# Shaping a nanobody against a Streptomyces tetratricopeptide repeat protein

The target, a tetratricopeptide repeat protein from Streptomyces (possibly one domain of it): MIAQLQGDYQQAEDRYRASLTILVELGDRAGIARSYGQLGVLHTQQQGPADGVPYTLQALALELEVGRPPATSLFWLSRQRALLGDDAFRSLLDEQLPGQVVASIMEVTQPQDEPPPDDQSAAP

The starting binder, a 126-residue nanobody: DVQLVESGGGLVQAGGSLRLSCAASGFTFSTSNMYWGRQAPGKGREWVSGIDAVIGRTAYASSVKGRFTISRDNAKNTLYLQMNNLKPEDTALYYCVKAWLRLTVENPSESDFGYWGQGTQVTVSS

Backbone model:
Amino acid sequence: MIAQLQGDYQQAEDRYRASLTILVELGDRAGIARSYGQLGVLHTQQQGPADGVPYTLQALALELEVGRPPATSLFWLSRQRALLGDDAFRSLLDEQLPGQVVASIMEVTQPQDEPPPDDQSAAP
Amino acid sequence: DVQLVESGGGLVQAGGSLRLSCAASGFTFSTSNMYWGRQAPGKGREWVSGIDAVIGRTAYASSVKGRFTISRDNAKNTLYLQMNNLKPEDTALYYCVKAWLRLTVENPSESDFGYWGQGTQVTVSS
């Protein structure tokens, strides 16, 4: 069971990385953003939020660059922040981004006082 | 704290080879794009080469393409620069650089550079 699930995750990661190589060659920025977003989710679920953050940040950066809505990337950054805690999350951002950009991300990923209601429409 | 420690520099005759190493710590190396930069005497800093963290795509300044090879070993947190067919104009202080997040590793501007090491001197005699 556990070994089979790890093999399934590795297959998914291999597919996303192969797709990403092709999309970069084609210059398909929207596809690149989706692939980074998918890698962010995969790593967050399998290895932990710290491993997912760099991929989700890459997706966010591309979405902002090309003018696409960043809602999914911001959702996953907020979830990663909640799982990591503010200090660890900020430290990961500081590794990847200048301080002004880090401050902006911290502002838009602030925890809510109350989580969304538990119902059938809950995100992952 | 980000730490970048370069080594492998030295004096070499024109046409010779050197391999530079950069030991990295204090950050997640395997997800960071990395550059080599250099500064020749009396000149500004110049980007030399870059390597992407995710798919391993490499890029080179035109002056070194075909002669220099950038590589990384994520298991050892180490960045390398193999320099072949060295020329006197390659004489410079060579820096390991942890880049800010970017889509590409090609032709970065100075604002794309992040943390710099102290550098290792390469001197190519004619």

The site is mostly helical. It spans three stretches of the target: Arg17 to Tyr36, Pro54 to Glu65, and Ser91 to Pro98, which ends in a loop. Numbering is sequential along each chain and follows no antibody scheme. All structures and binding outcomes here are computed, not measured. Every mutation is in the binder, and each variant is built on and compared with the best design so far.

## 1. p.Thr31Ser and p.Ser109Gln

Problem: What do p.Thr31Ser and p.Ser109Gln do to predicted affinity?

Solution: Nothing meaningful. In CDR1, serine rests against target Pro54 as threonine does, suggesting that the methyl group is dispensable. Position 109 in CDR3 makes no lasting contact either way. The starting design stays.

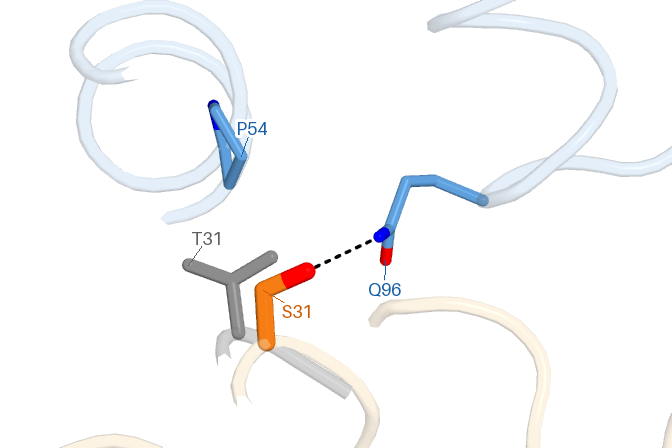
Close-up of p.Thr31Ser with target Pro54 and Gln96, showing the old side chain in gray, the new in orange and target residues in blue. Here and below, any dashes link polar atoms that lie close in one sampled model; the text goes by what most predictions agree on, which may be fewer bonds.

## 2. p.Arg57Leu and p.Lys98Glu

Problem: With p.Arg57Leu and p.Lys98Glu, is the binder predicted to hold on as well as before?

Solution: No, it holds on less well, and both mutations are dropped. Binder Arg57 originally lies against target Val24, while binder Lys98 contacts target Glu95 and hydrogen-bonds to its backbone. The variant cannot be placed reliably. Repulsion between two glutamates is a plausible cause, though the loss of arginine may also matter.

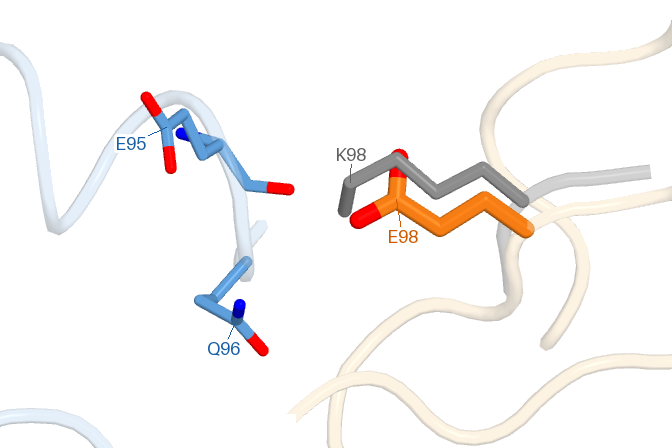
Close-up of p.Lys98Glu with target Glu95 and Gln96.

## 3. p.Asp52Trp and p.Val54Ile

Problem: Do p.Asp52Trp and p.Val54Ile make a stronger or a weaker predicted binder?

Solution: A weaker one, so neither is kept. In CDR2, Asp52 grazes target Tyr36, and Val54 nestles against target Leu20 and Tyr36 while its backbone hydrogen-bonds to target Arg17. With both side chains enlarged, no dependable binding arrangement emerges, perhaps because of crowding.

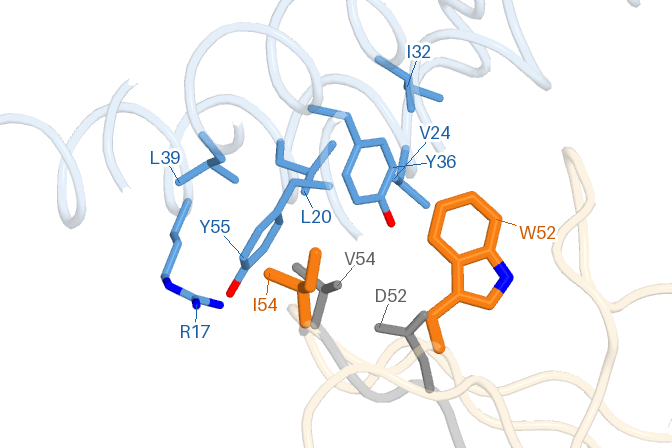
Close-up of p.Val54Ile and p.Asp52Trp with target residues including Arg17, Leu20 and Tyr36.

## 4. p.Phe27Asn and p.Arg102Ala

Problem: Would p.Phe27Asn and p.Arg102Ala disrupt binding?

Solution: No, they greatly enhance predicted binding, and this becomes the best design so far. Where binder Phe27 leans on target Glu95, Asn27 makes a backbone hydrogen bond to it. Binder Val2 and Thr28 gain packing against that glutamate, and Thr28 against target Gln96 too, although binder Lys98 loses its packing. In CDR3, Ala102 only brushes target Gln58, giving up the arginine's backbone hydrogen bond. A smaller residue at 27 may let CDR1 settle closer, but neither mutation is tested alone.

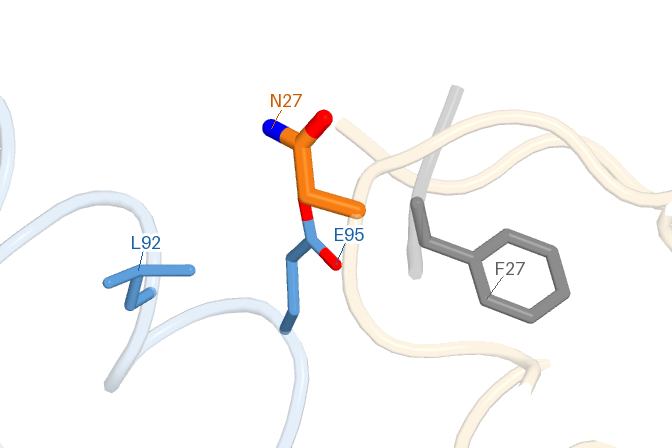
Close-up of p.Phe27Asn with target Leu92 and Glu95.

## 5. p.Thr31Ser and p.Val54Tyr

Problem: Do p.Thr31Ser and p.Val54Tyr tighten or loosen the modelled complex?

Solution: Neither, and they are not carried forward. Binder Ser31 keeps target Pro54 but loses Tyr55. Binder Tyr54 trades target Leu20 for Tyr55 and no longer packs against Arg17, yet retains the backbone bond to it and the contact with Tyr36. The gains and losses may simply balance.

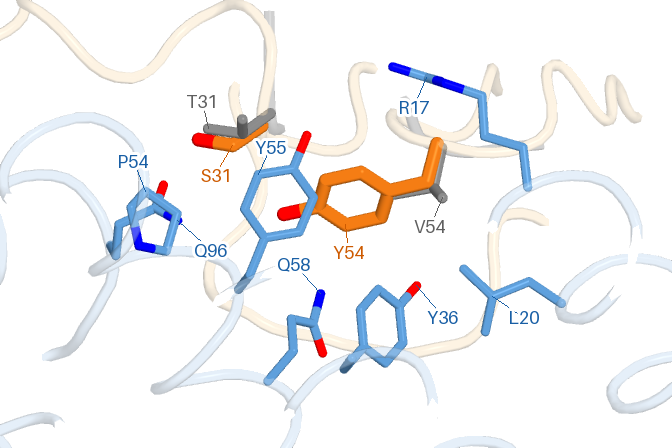
Close-up of p.Val54Tyr and p.Thr31Ser with target residues including Arg17, Tyr36, Pro54 and Tyr55.

## 6. p.Gly26Pro and p.Arg57Ser

Problem: Are p.Gly26Pro and p.Arg57Ser deleterious to predicted binding?

Solution: Yes, severely, and both are discarded. Light touches from binder Gly26 to target Glu95 and binder Arg57 to target Val24 disappear. Binder Asn27 and Thr28 also lose their backbone bonds to target Glu95, and binder Val54 its packing against target Arg17. Proline restricts the backbone far more than glycine and may distort CDR1, though the serine could contribute.

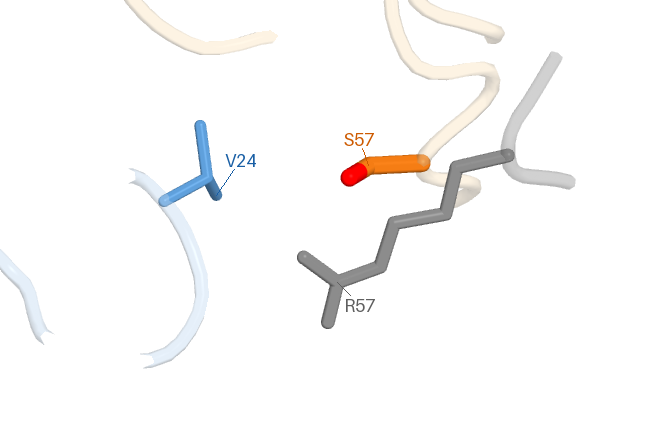
Close-up of p.Arg57Ser with target Val24.

## 7. p.Ile55Lys and p.Leu103Phe

Problem: What do p.Ile55Lys and p.Leu103Phe do to computed affinity?

Solution: They lower it sharply and are left behind. Binder Ile55 covers target Leu20, Thr21 and Val24; lysine keeps only Thr21 and adds a salt bridge to target Glu25. Binder Phe103 adds target Ile32 and Tyr36 to the existing Leu62 contact, while binder Val54 loses its hold on target Arg17 and Tyr36. The new contacts apparently fail to repay the disturbance to CDR2's largely nonpolar seat.

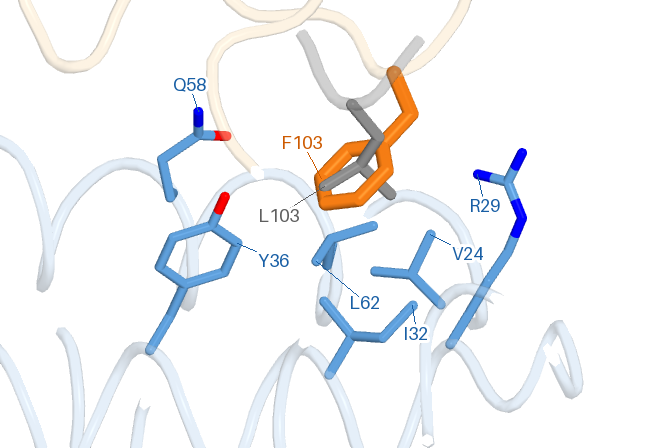
Close-up of p.Leu103Phe with target residues including Ile32, Tyr36 and Leu62.

## 8. p.Thr31Asp and p.Leu101Asp

Problem: Does the variant with p.Thr31Asp and p.Leu101Asp still hold the target as well?

Solution: No, it is predicted to hold far less well and is set aside. Binder Thr31 normally meets target Pro54 and Tyr55. Binder Leu101 sits among target Leu57, Gln58, Gln96 and Leu97, pairing backbones with Gln96. The variant has no trustworthy placement, plausibly because burying carboxylates against these uncharged residues costs them their water without offering a countercharge.

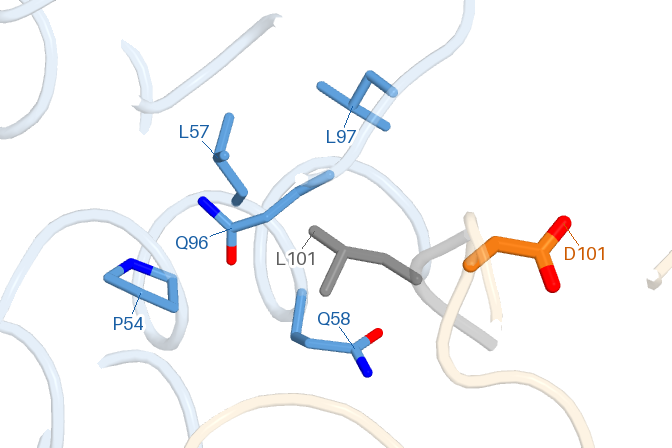
Close-up of p.Leu101Asp, laid onto the earlier design's pose, with target Pro54, Leu57, Gln58, Gln96 and Leu97.

## 9. p.Leu101Ile and p.Ala102Lys

Problem: Which better describes the variant with p.Leu101Ile and p.Ala102Lys, a stronger binder or a weaker one?

Solution: A stronger one in the prediction, and both mutations carry forward. Binder Ile101 keeps all of leucine's contacts, and Lys102, like alanine, only skims target Gln58. Binder Leu103 newly reaches target Ile32. That hints at a small adjustment of CDR3, which cannot be assigned to either mutation.

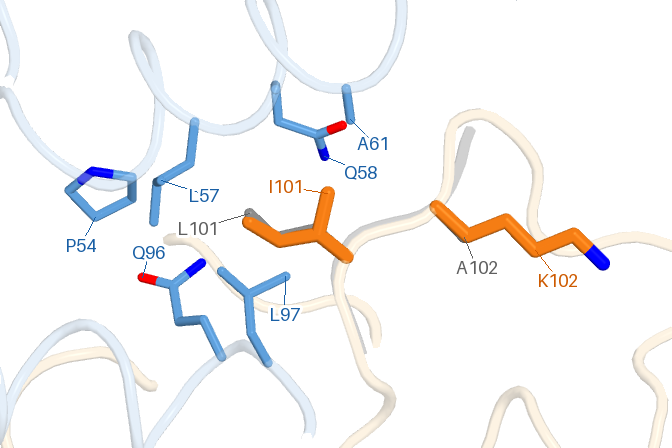
Close-up of p.Leu101Ile and p.Ala102Lys with target residues including Leu57, Gln58, Gln96 and Leu97.

## 10. p.Gly56Asp and p.Ala99Gly

Problem: Would p.Gly56Asp and p.Ala99Gly disrupt binding?

Solution: No, they enhance predicted binding, giving a new best design so far. Neither position 56 in CDR2 nor 99 in CDR3 touches the target consistently, before or after. The contacts do not explain the gain; an effect on loop shape is one possibility.

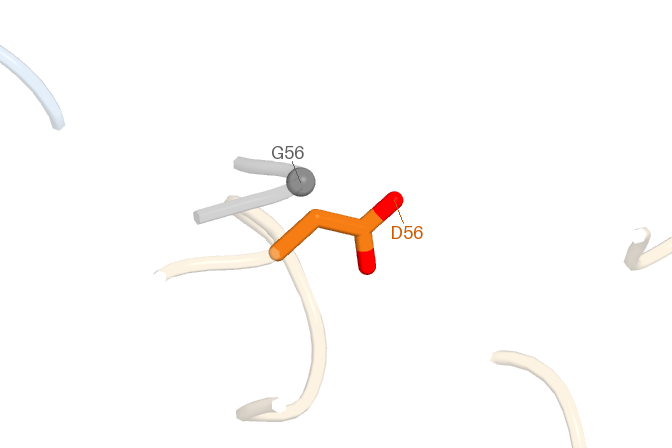
Close-up of p.Gly56Asp, with no target residue near enough to draw.

## 11. p.Ser32Asn and p.Val54Arg

Problem: In the model, do p.Ser32Asn and p.Val54Arg tighten or loosen the complex?

Solution: They loosen it greatly and are not kept. Binder Ser32 hydrogen-bonds to target Gln96, whereas asparagine merely grazes Glu95 and Gln96. Binder Arg54 keeps target Tyr36 but loses Leu20 and Arg17, and binder Thr28 loses its backbone bond to target Glu95. Arginine may be repelled by target Arg17, while asparagine may fit poorly in serine's space.

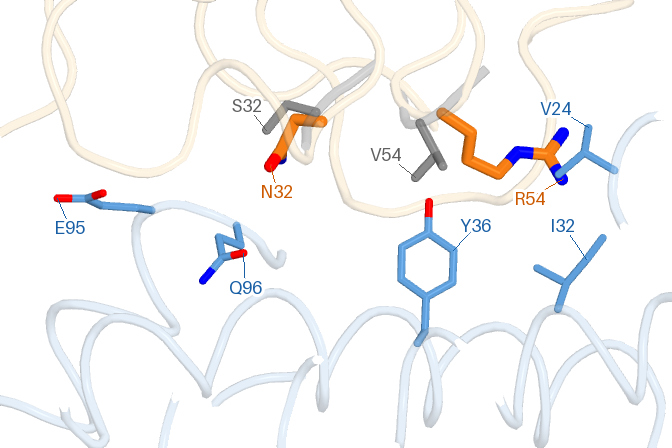
Close-up of p.Val54Arg and p.Ser32Asn, the old binder laid onto the new pose, with target Val24, Ile32, Tyr36, Glu95 and Gln96.

## 12. p.Arg57Pro and p.Leu103Arg

Problem: Are p.Arg57Pro and p.Leu103Arg deleterious to computed binding?

Solution: Yes, so the best design so far stands. Proline loses binder Arg57's contact with target Val24. Binder Leu103 lightly touches target Arg29, Ile32, Leu62 and Glu65, and arginine is similarly peripheral, brushing Val24, Ile32 and Leu62. Lost packing, a constrained backbone or a charge beside nonpolar residues could each be responsible.

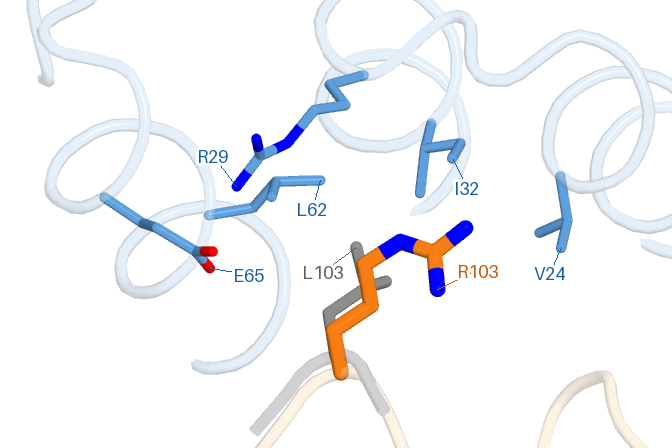
Close-up of p.Leu103Arg with target Val24, Arg29, Ile32, Leu62 and Glu65.

## 13. p.Asn27Phe and p.Ser32Thr

Problem: What do p.Asn27Phe and p.Ser32Thr do to expected affinity?

Solution: They lower it steeply, and both are dropped. Binder Asn27's backbone bond to target Glu95 and binder Ser32's bond to target Gln96 fade to glancing contacts. The packing that binder Val2 and Thr28 gain in variant 4 also vanishes. This reversal supports a role for Asn27, although threonine's extra methyl may interfere too.

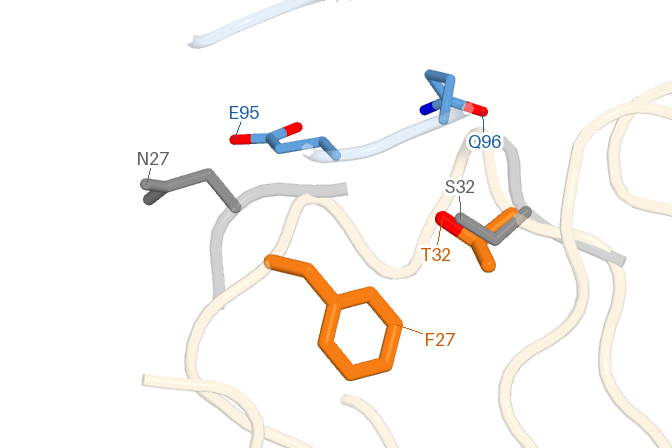
Close-up of p.Asn27Phe and p.Ser32Thr, the old binder laid onto the new pose, with target Glu95 and Gln96.

## 14. p.Ala53Pro and p.Trp100Arg

Problem: With p.Ala53Pro and p.Trp100Arg, does the modelled binder hold on as well as before?

Solution: No, far less well, and the variant is discarded. Binder Trp100 spreads across target Gln96, Leu97 and Pro98, while arginine retains only Pro98. Binder position 53 swaps a faint touch on target Gln58 for one on Arg17. Losing the broad aromatic surface is the likelier cause, though proline may also alter CDR2.

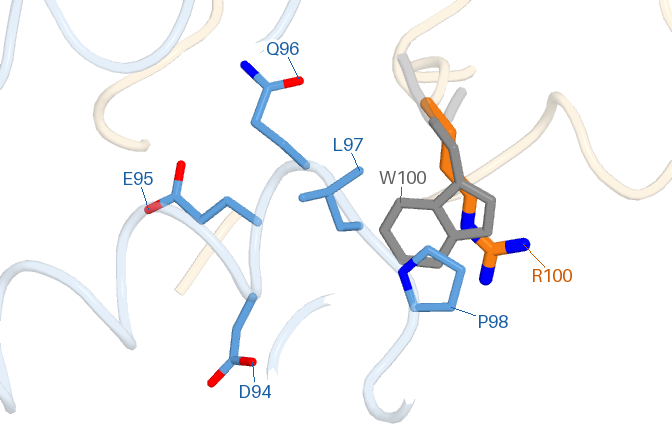
Close-up of p.Trp100Arg with target Asp94 through Pro98.

## 15. p.Val54Thr and p.Ile101Leu

Problem: Do p.Val54Thr and p.Ile101Leu give a stronger binder or a weaker one?

Solution: Neither; predicted binding is about equal, so Val54 and Ile101 stay. Threonine, shaped like valine, keeps target Leu20 and Tyr36. It loses target Arg17 but hydrogen-bonds to Tyr36, perhaps in compensation. Binder Leu101 reproduces isoleucine's contacts, suggesting that either fits.

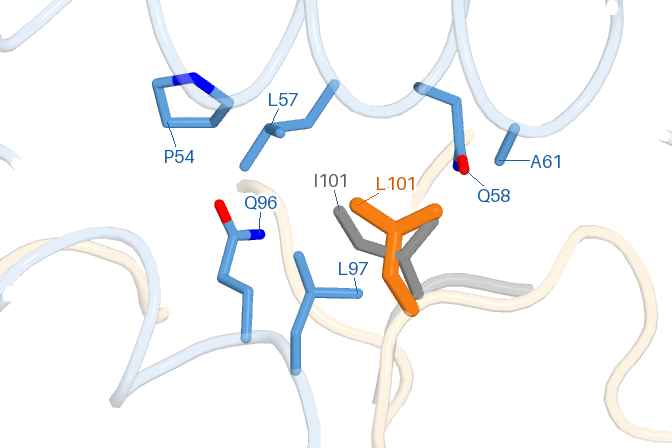
Close-up of p.Ile101Leu with target residues including Leu57, Gln58, Gln96 and Leu97.

## 16. p.Thr28Tyr and p.Trp100Gln

Problem: Would p.Thr28Tyr and p.Trp100Gln disrupt binding?

Solution: Yes, predicted binding is badly disrupted, and neither is retained. Binder Thr28 fits against target Glu95 and Gln96, bonding to Glu95 through both backbone and side chain, and binder Trp100 covers target Gln96 to Pro98. The variant yields no convincing complex. Tyrosine may be too large for the first role, and glutamine too small and polar for the second.

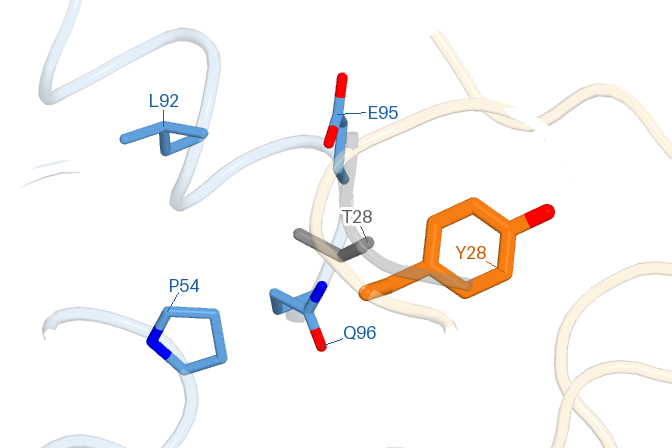
Close-up of p.Thr28Tyr with target Pro54, Leu92, Glu95 and Gln96.

## 17. p.Arg57Lys and p.Trp100Arg

Problem: Do p.Arg57Lys and p.Trp100Arg tighten or loosen the modelled complex?

Solution: They loosen it greatly and are rejected. Beforehand, binder Arg57 rests on target Val24 and binder Trp100 on target Gln96 to Pro98; afterwards, the placement is too uncertain to assign contacts. Lysine preserves the charge at 57, so suspicion falls mainly on losing tryptophan, as in variants 14 and 16.

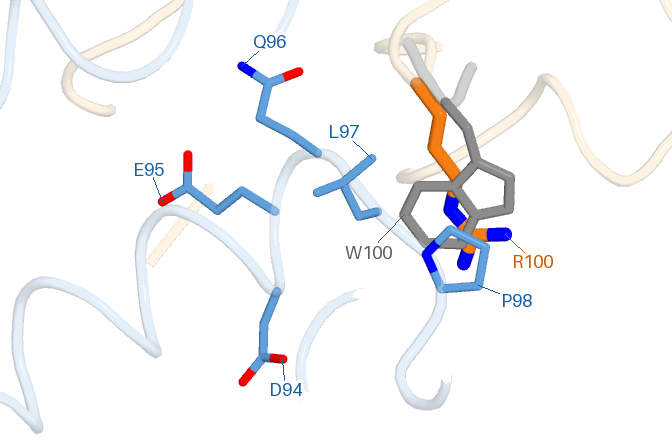
Close-up of p.Trp100Arg with target Asp94 through Pro98.

## The resulting design

The best design overall is variant 10: DVQLVESGGGLVQAGGSLRLSCAASGNTFSTSNMYWGRQAPGKGREWVSGIDAVIDRTAYASSVKGRFTISRDNAKNTLYLQMNNLKPEDTALYYCVKGWIKLTVENPSESDFGYWGQGTQVTVSS

It differs from the start by p.Phe27Asn, p.Gly56Asp, p.Ala99Gly, p.Leu101Ile and p.Arg102Lys. It is predicted to bind far better, and its interface is modelled with confidence.

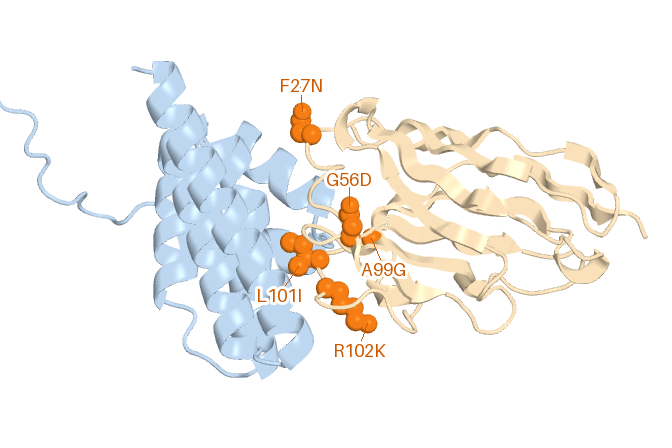
The whole final complex, with the target pale blue, the binder pale orange and side chains that differ from the start as orange spheres.

## What this target wants from a binder

Because the mutations come in pairs, preferences at single positions are inferences. Around target Glu95 and Gln96, the predictions favor small polar CDR1 residues: Asn27, Thr28, Thr31 and Ser32, with serine also tolerated at 31. Binder Lys98 adds a salt bridge to target Glu95, which binder Val2 and Tyr115 also flank.

In CDR3, they favor a broad aromatic, Trp100, over target Gln96 to Pro98, and isoleucine or leucine at 101 against target Leu57 and Leu97. In CDR2, they favor nonpolar Ile55 on target Leu20, Thr21 and Val24, supported by binder Arg57, and an uncharged residue at 54 beside target Tyr36; valine, threonine and tyrosine all appear acceptable. Binder Asp56 and Gly99 help as a pair without steady contacts.

The predictions argue against charges at binder positions 54, 55 and 101, an acid at 98, larger residues at 27, 28 and 32, proline at 26, 53 or 57, and replacing Trp100.